User: What is the target, and where does the binder sit?

Reply: It is a Methylobacterium protein containing a T6SS immunity protein Tdi1 C-terminal domain, possibly shown as that domain alone. The site combines charged strand residues with aromatic patches on neighboring strands and loops.

User: Here is the target sequence: MLSKVGVSSWLDGIFRTCDPELIWPSLDDALDGKNLLQPSDCVPYLISAFGVVYAWNAVIGAIKFDFQRGRITCFEDPNVENHVNNEGSFLAPFIAEKDTYDEYGLYDAAVKKFGPLSENQIFSFAPIFALGGQPEHSNLIVTDVRAHLALLAQPQEFDILHFDSERYPGGFERIE

And the starting nanobody: EVQLVESGGGLVQAGGSLRLSCVASGITIYADFMAWYRQPPGNERDWVATIEGGKTFYADSVKGRFTVSRDNAKNTLYLQMNSLEPEDTATYYCWDDDRKIWGQGTLVTVSS

Here is the predicted structure of the unmutated complex.
């Protein structure tokens, strides 16, 4: 039951639970035109300070949505029926170290510049990466999560990636 | 411009340890999807380890002996290599998947 976990933050505020209803429309934007995953099957539950969203899919487990880079990472192949032990993937984000969610090494600088995030805010960059922006201190912004994830999704077609080191050296392949 | 520079290679006896570093210059790296590869003398480049989304992945030949990690604030990817074997002799490269660039490599030689 997700209704009253409450908004919680971990790792000095870099990582938070999210309101699924607030974030779900952004998953719809990211999956527009995709066949392997349906937004209705992906329930968002965590968000980083820089807007990376983790969603739960009952079949394949945790799915990572990186809106800045237009990437959706699946650690189980959504094309196959093998559903090995995916429950552990739900907890993996909770046990990761802070630096895992400080994707740009700029979290402490962003908090110093803007103060801590409110529950509907993320840090990001202007211009956005899809329009040539770079993750630099001078480009840091604080912004509304809903509006900004929509902005990030508009100019991009997201890649769905799957890890399979046996078939693809380097481990990840674009599967859609 | 954008470059990845590996360091920390050298000559080591079997059973020894080395720590490789890969420092990005000219940009802040995206630590979500970076990897180490190696090229043994006279052979093709082989995948060693990947770090993505807080998860690490390893080739079977190095699992349990090698650890990949990163420090985003220092723009650095690391490869800790323990219990080195002569078969680990290779030039080691880091790879940034976002920019599709390789580093220049650092040579590791493991003597028996």
């Amino acid at each position: 039951m997700l209704s009253k976990v409450g908004v919680s933050s971990w790792l000095d505020g870099i990582f938070r639970t999210c309101d699924p209803e607030l974030i779900w429309p952004s998953l719809d934007d990211a999956l527009d035109g995709k066949n392997l995953l349906q937004p209705s099957d992906c329930v968002p539950y965590l968000i980083s300070a820089f807007g990376v969203v983790y969603a739960w899919n009952a079949v394949i487990g945790a799915i990572k949505f990186d809106f800045q880079r237009g990437r959706i990472t699946c650690f189980e192949d959504p094309n196959v029926e093998n559903h090995v032990n995916n429950e552990g993937s739900f907890l993996a984000p909770f046990i990761a170290e802070k630096d895992t969610y400080d994707e740009y090494g700029l979290y402490d600088a962003a908090v110093k510049k803007f103060g801590p995030l409110s529950e509907n805010q993320i840090f990001s960059f202007a211009p956005i990466f899809a329009l040539g922006g770079q993750p630099e201190h001078s480009n840091l912004i604080v912004t509304d999560v809903r509006a900004h994830l929509a902005l990030l999704a508009q100019p991009q077609e997201f890649d769905i990636l799957h890890f399979d080191s046996e078939r693809y050296p380097g481990g990840f392949e674009r599967i859609e | 411009e954008v470059q990845l520079v590996e360091s920390g290679g050298g000559l080591v006896q079997a059973g020894g340890s080395l720590r490789l570093s890969c420092v990005a210059s000219g940009i802040t790296i995206y630590a979500d999807f970076m990897a180490w590869y190696r090229q043994p003398p006279g052979n093709e480049r082989d995948w060693v380890a990947t770090i993505e989304g807080g998860k690490t992945f390893y080739a079977d030949s190095v699992k349990g002996r090698f650890t990949v990690s990163r420090d985003n604030a220092k723009n650095t990817l690391y490869l800790q290599m323990n219990s080195l074997e002569p078969e680990d002799t290779a030039t080691y490269y880091c790879w940034d998947d976002d920019r599709k660039i390789w580093g220049q490599g650092t040579l590791v030689t493991v003597s028996s």

How should I read the results?

Reply: All structures are modeled, so every effect on binding is a prediction, not a measurement. Numbering is sequential along each chain, not an antibody scheme. Each step mutates the baseline, the best nanobody so far.

User: What does Phe57→Leu do in CDR2?

Reply: It is expected to hurt. Phe57 rests against target Phe75, Phe163 and Phe172, whereas the leucine variant has no reliable placement. That aromatic cluster probably prefers a broad, flat ring.

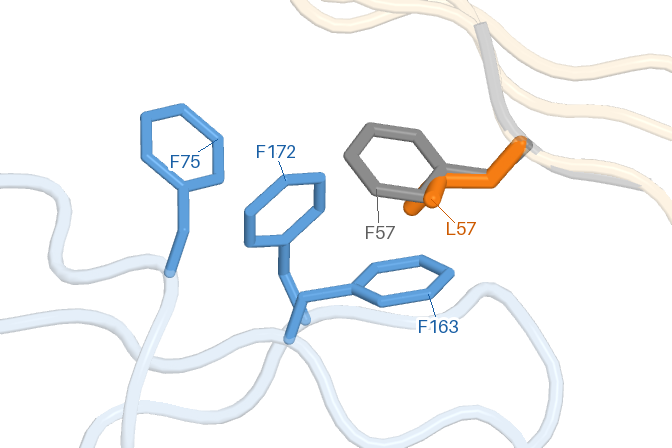
Phe57→Leu overlaid on the earlier pose, with the old side chain gray, the new orange, and target Phe75, Phe163 and Phe172 blue. Each close-up shows one of several predicted models, with close polar atoms joined by dashes; the discussion ignores those that don't recur across predictions.

User: And Phe33→Asp in CDR1?

Reply: This ranks lower. Phe33 touches target Phe172, and with aspartate the pose becomes uncertain. A small charged group is likely a poor partner for that ring.

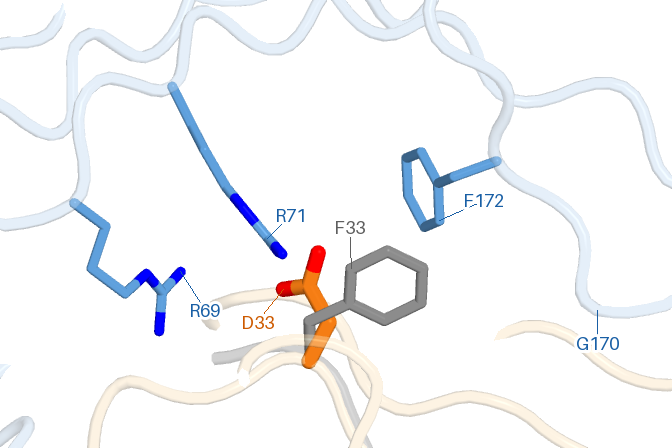
Phe33→Asp overlaid on the earlier pose, near target Arg69, Arg71 and Phe172.

User: What about Tyr30→Glu, also in CDR1?

Reply: It is computed to be unfavorable. Tyr30 lies against target Arg69, Tyr104, Phe129 and Pro135; the variant cannot be placed with confidence. Negative charge may suit this largely nonpolar patch poorly.

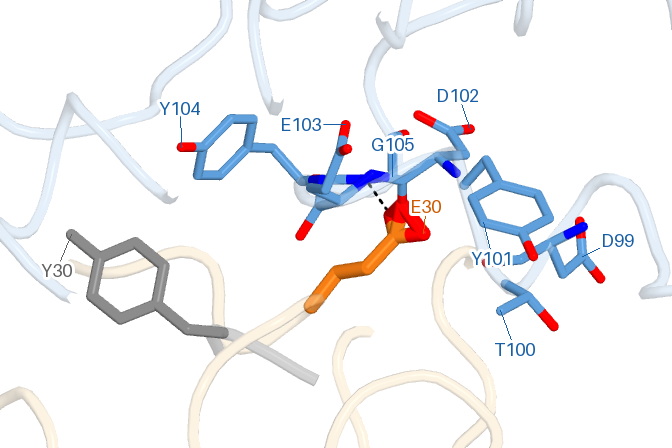
Tyr30→Glu with target Asp102, Glu103 and Tyr104.

User: How does Phe33→Trp fare?

Reply: It is predicted to destabilize the complex. No dependable pose remains to show whether the contact with target Phe172 survives. The larger ring may not fit.

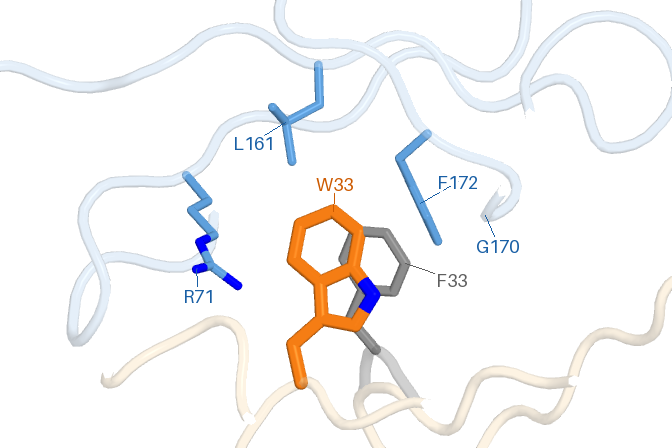
Phe33→Trp with target Arg71, Leu161 and Phe172.

User: And Phe33→Arg/Asp97→Asn?

Reply: The pair ranks lower, with the binding geometry unresolved. It removes both the ring touching target Phe172 and the CDR3 charge paired with target Arg71, so this step cannot apportion blame.

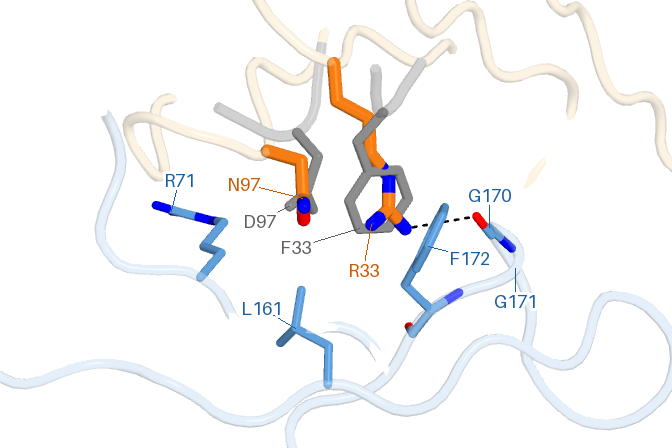
Phe33→Arg/Asp97→Asn with target Arg71, Leu161 and Phe172.

User: What happens with Lys55→Trp in CDR2?

Reply: This is expected to help, and it becomes the baseline. Lysine touches only target Phe75. Tryptophan spreads across target Ala62, Ile63, Lys64, Thr73, Cys74 and Phe75, and hydrogen-bonds to the Ser89 backbone. The wider coverage apparently outweighs losses elsewhere, including the hydrogen bond from binder Thr50 to target Gly170.

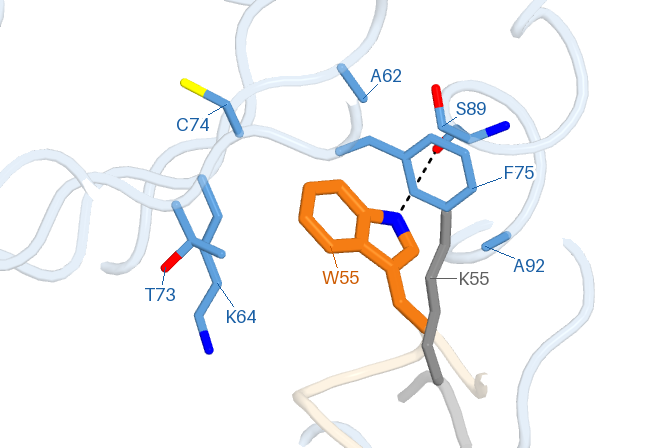
Lys55→Trp with target Ala62, Lys64, Thr73, Phe75 and Ser89.

User: What about Phe33→Arg alone?

Reply: It is predicted to hurt. The packing against target Phe172 gives way to an uncertain pose, perhaps because the new positive charge would lie near target Arg71. Arginine here is unfavorable even with binder Asp97 intact.

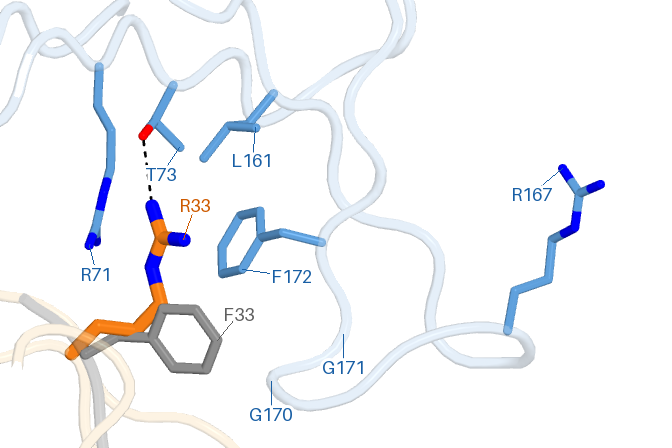
Phe33→Arg with target Arg71, Arg167 and Phe172.

User: And Asp32→Glu in CDR1?

Reply: It ranks about level, so aspartate stays. Both acids form salt bridges with target Lys64 and Arg71 while sitting near the like-charged Asp66. Glutamate loses the bridge to target Arg69 but still touches it. Keeping the charge seems to preserve most of the role.

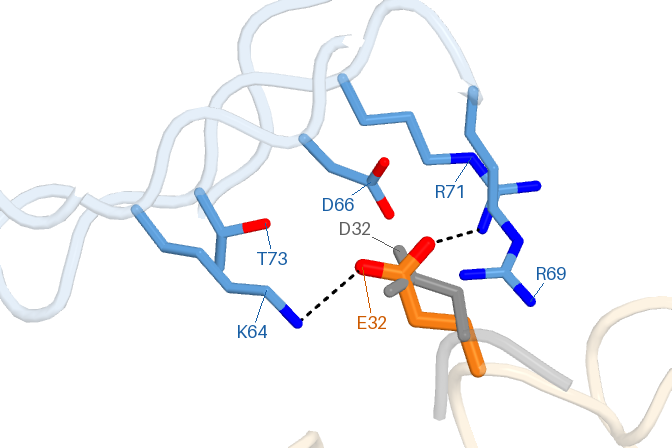
Asp32→Glu with target Lys64, Asp66, Arg69 and Arg71.

User: How about Gly53→Lys/Asp98→Ser?

Reply: This is computed to be strongly unfavorable, and no credible pose emerges. Gly53 in CDR2 grazes target Tyr54, Lys64, Thr100 and Tyr101, where lysine could bring crowding and repulsion. Serine cannot make the salt bridges that Asp98 in CDR3 forms with target Arg69 and Arg71. Either mutation could be responsible.

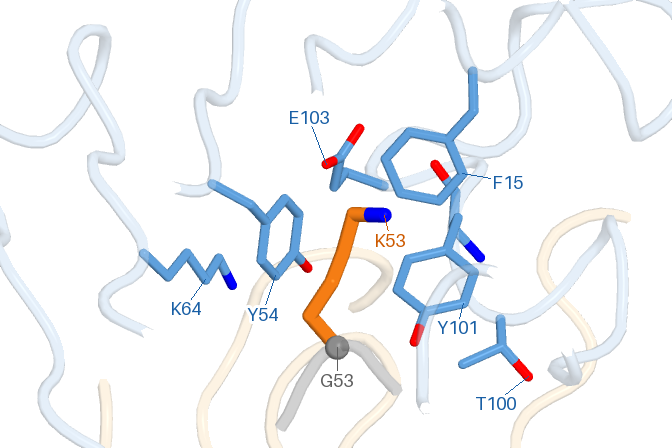
Gly53→Lys overlaid on the earlier pose, near target Tyr54, Lys64, Thr100 and Tyr101.

User: And Tyr30→Asp/Phe57→Leu?

Reply: The pair ranks far lower and leaves the pose in doubt. In this baseline, Tyr30 touches target Glu103 and Tyr104, so an acid might be repelled, while Phe57 meets the target's phenylalanine cluster. Leu57 was already unfavorable alone, and the aspartate's share is unknown.

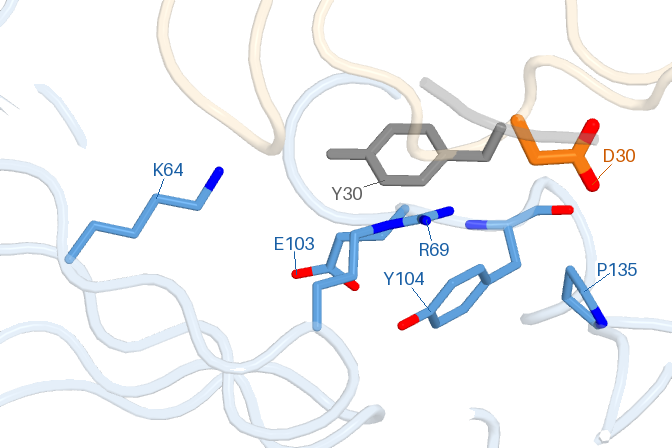
Tyr30→Asp with target Arg69, Glu103 and Tyr104.

User: What does Tyr30→Gly do?

Reply: It is expected to make little difference, and the baseline stands. Glycine gives up the packing on target Tyr104 and a backbone hydrogen bond to Arg69, and only brushes Glu103. Binder Ala31 gains a backbone hydrogen bond with target Glu103, which may compensate. The ring appears dispensable.

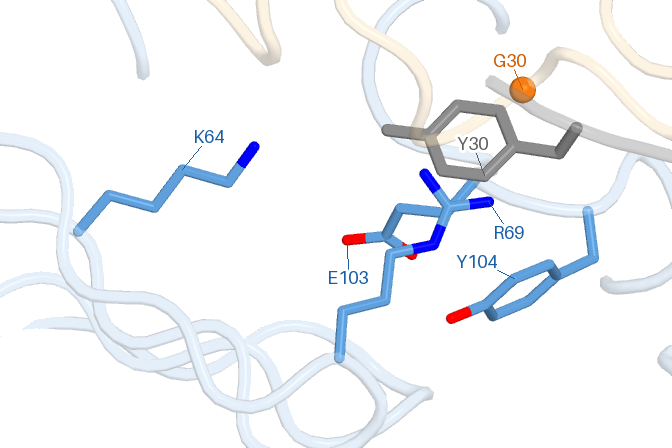
Tyr30→Gly with target Arg69, Glu103 and Tyr104.

User: What about Ala31→Leu/Phe33→Ile in CDR1?

Reply: Together they are predicted to stabilize the complex greatly, and both enter the baseline. Ala31 hardly reaches target Arg69, whereas Leu31 packs against target Phe129 and hydrogen-bonds through its backbone to Arg71. Ile33 keeps the contact with target Phe172 and adds Arg71. The pose also shifts, bringing binder Tyr30 to target Phe129 and Gly133. A closer nonpolar fit is plausible, but neither mutation can be credited alone.

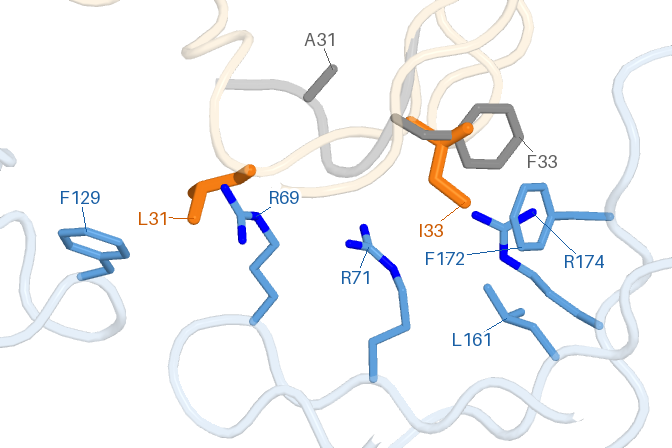
Ala31→Leu/Phe33→Ile with the old binder overlaid on the new pose, near target Arg71, Phe129 and Phe172.

User: And Leu31→Ile?

Reply: The swap is computed to be roughly neutral, so leucine stays. Isoleucine retains the packing against target Phe129 and the backbone hydrogen bond to Arg71, suggesting that either branching pattern fits.

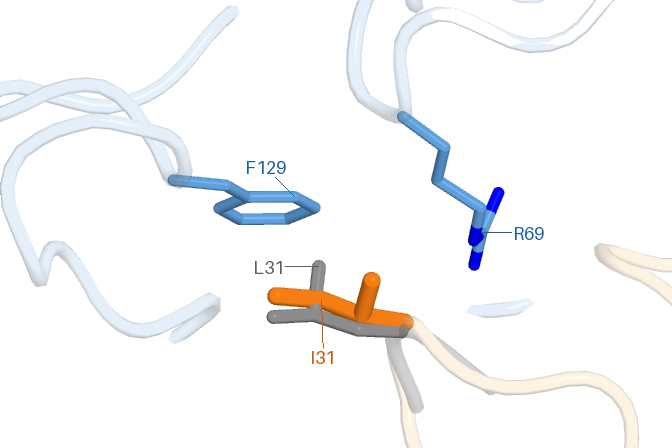
Leu31→Ile with target Arg69 and Phe129.

User: How does Tyr30→Val fare?

Reply: It ranks higher and is carried forward. Valine keeps the backbone hydrogen bond to target Arg69, trading tyrosine's contacts with Phe129, Gly133 and Pro135 for one with Tyr104. Binder Thr28 now reaches target Gln134 and Pro135, and binder Asn72 hydrogen-bonds to the target's Tyr104 backbone, though binder Arg70 loses its salt bridge with target Glu103. A compact side chain may let neighbors settle closer while still supplying packing that glycine lacks.

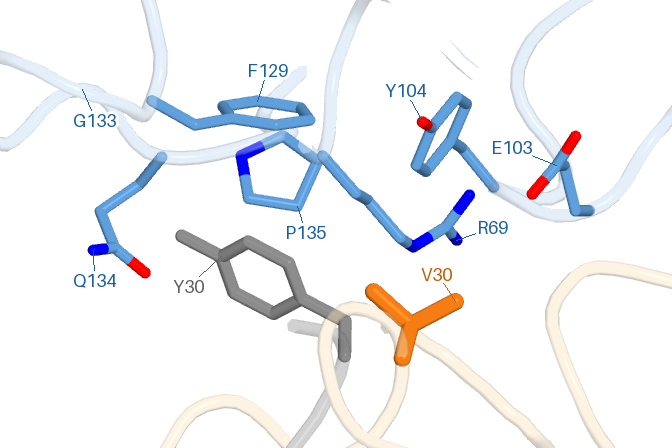
Tyr30→Val with target Arg69, Tyr104, Phe129, Gln134 and Pro135.

User: What about Leu31→Gly?

Reply: It is expected to hurt badly. Glycine's backbone hydrogen-bonds to target Arg69 as well as Arg71, but the packing against Phe129 disappears, and binder Thr28 loses target Gln134 and Pro135. The nonpolar side chain likely anchors this loop.

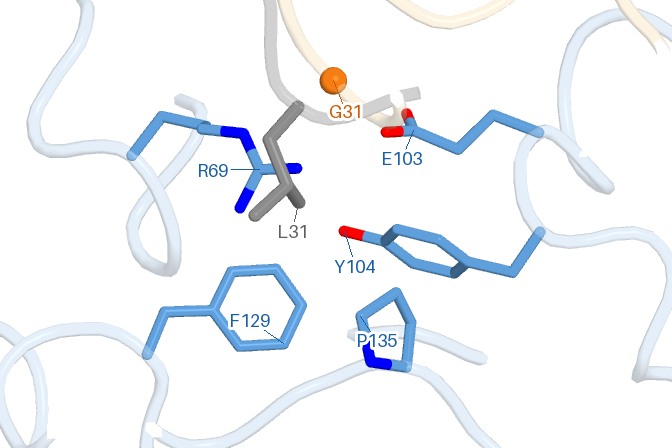
Leu31→Gly with target Arg69, Phe129 and Pro135.

User: And Ile33→Tyr?

Reply: It is predicted to destabilize the complex substantially. Tyrosine keeps isoleucine's contacts with target Arg71 and Phe172 and adds Leu161, so local contacts alone do not explain this. Binder Thr28 loses target Gln134 and Pro135, and binder Glu52 stops packing against target Arg71, suggesting that the ring displaces its surroundings.

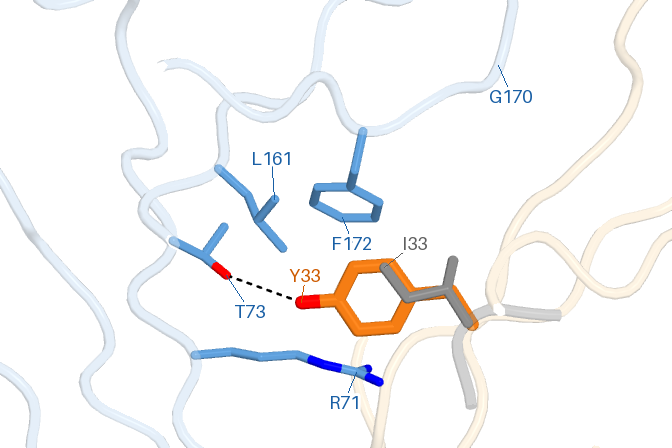
Ile33→Tyr with target Arg71, Leu161 and Phe172.

User: Which design is best overall?

Reply: The one carrying Tyr30→Val/Ala31→Leu/Phe33→Ile/Lys55→Trp. It ranks far higher than the start, and its interface is confidently predicted.

Its sequence is: EVQLVESGGGLVQAGGSLRLSCVASGITIVLDIMAWYRQPPGNERDWVATIEGGWTFYADSVKGRFTVSRDNAKNTLYLQMNSLEPEDTATYYCWDDDRKIWGQGTLVTVSS

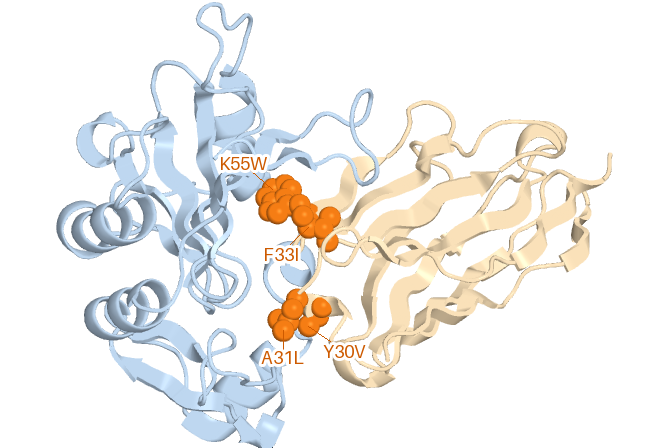
The final complex, with the target pale blue, the binder pale orange and the side chains that differ from the start as orange spheres.

User: So what does this target want from a binder?

Reply: In CDR1, the predictions favor aliphatic side chains: valine at 30 against target Tyr104, leucine or isoleucine at 31 against target Phe129, and isoleucine at 33 against target Arg71 and Phe172, though Ile33 is introduced only together with Leu31.

In CDR2 they favor aromatics. Phe57 meets the target's phenylalanine cluster, and Trp55, in the final pose, covers target Tyr54, Lys64, Ala92, Pro93, Ala96 and Thr100.

Polar contacts complete the modeled interface. Binder Glu52 pairs with target Lys64 and Arg71, and binder Asp98 with Arg71, while binder Tyr37 and Thr50 hydrogen-bond to the target's Gly170 backbone. Their individual importance is untested.

The predictions argue against glutamate at binder position 30, glycine at 31, a charge, tryptophan or tyrosine at 33, leucine at 57, and Lys53 combined with Ser98.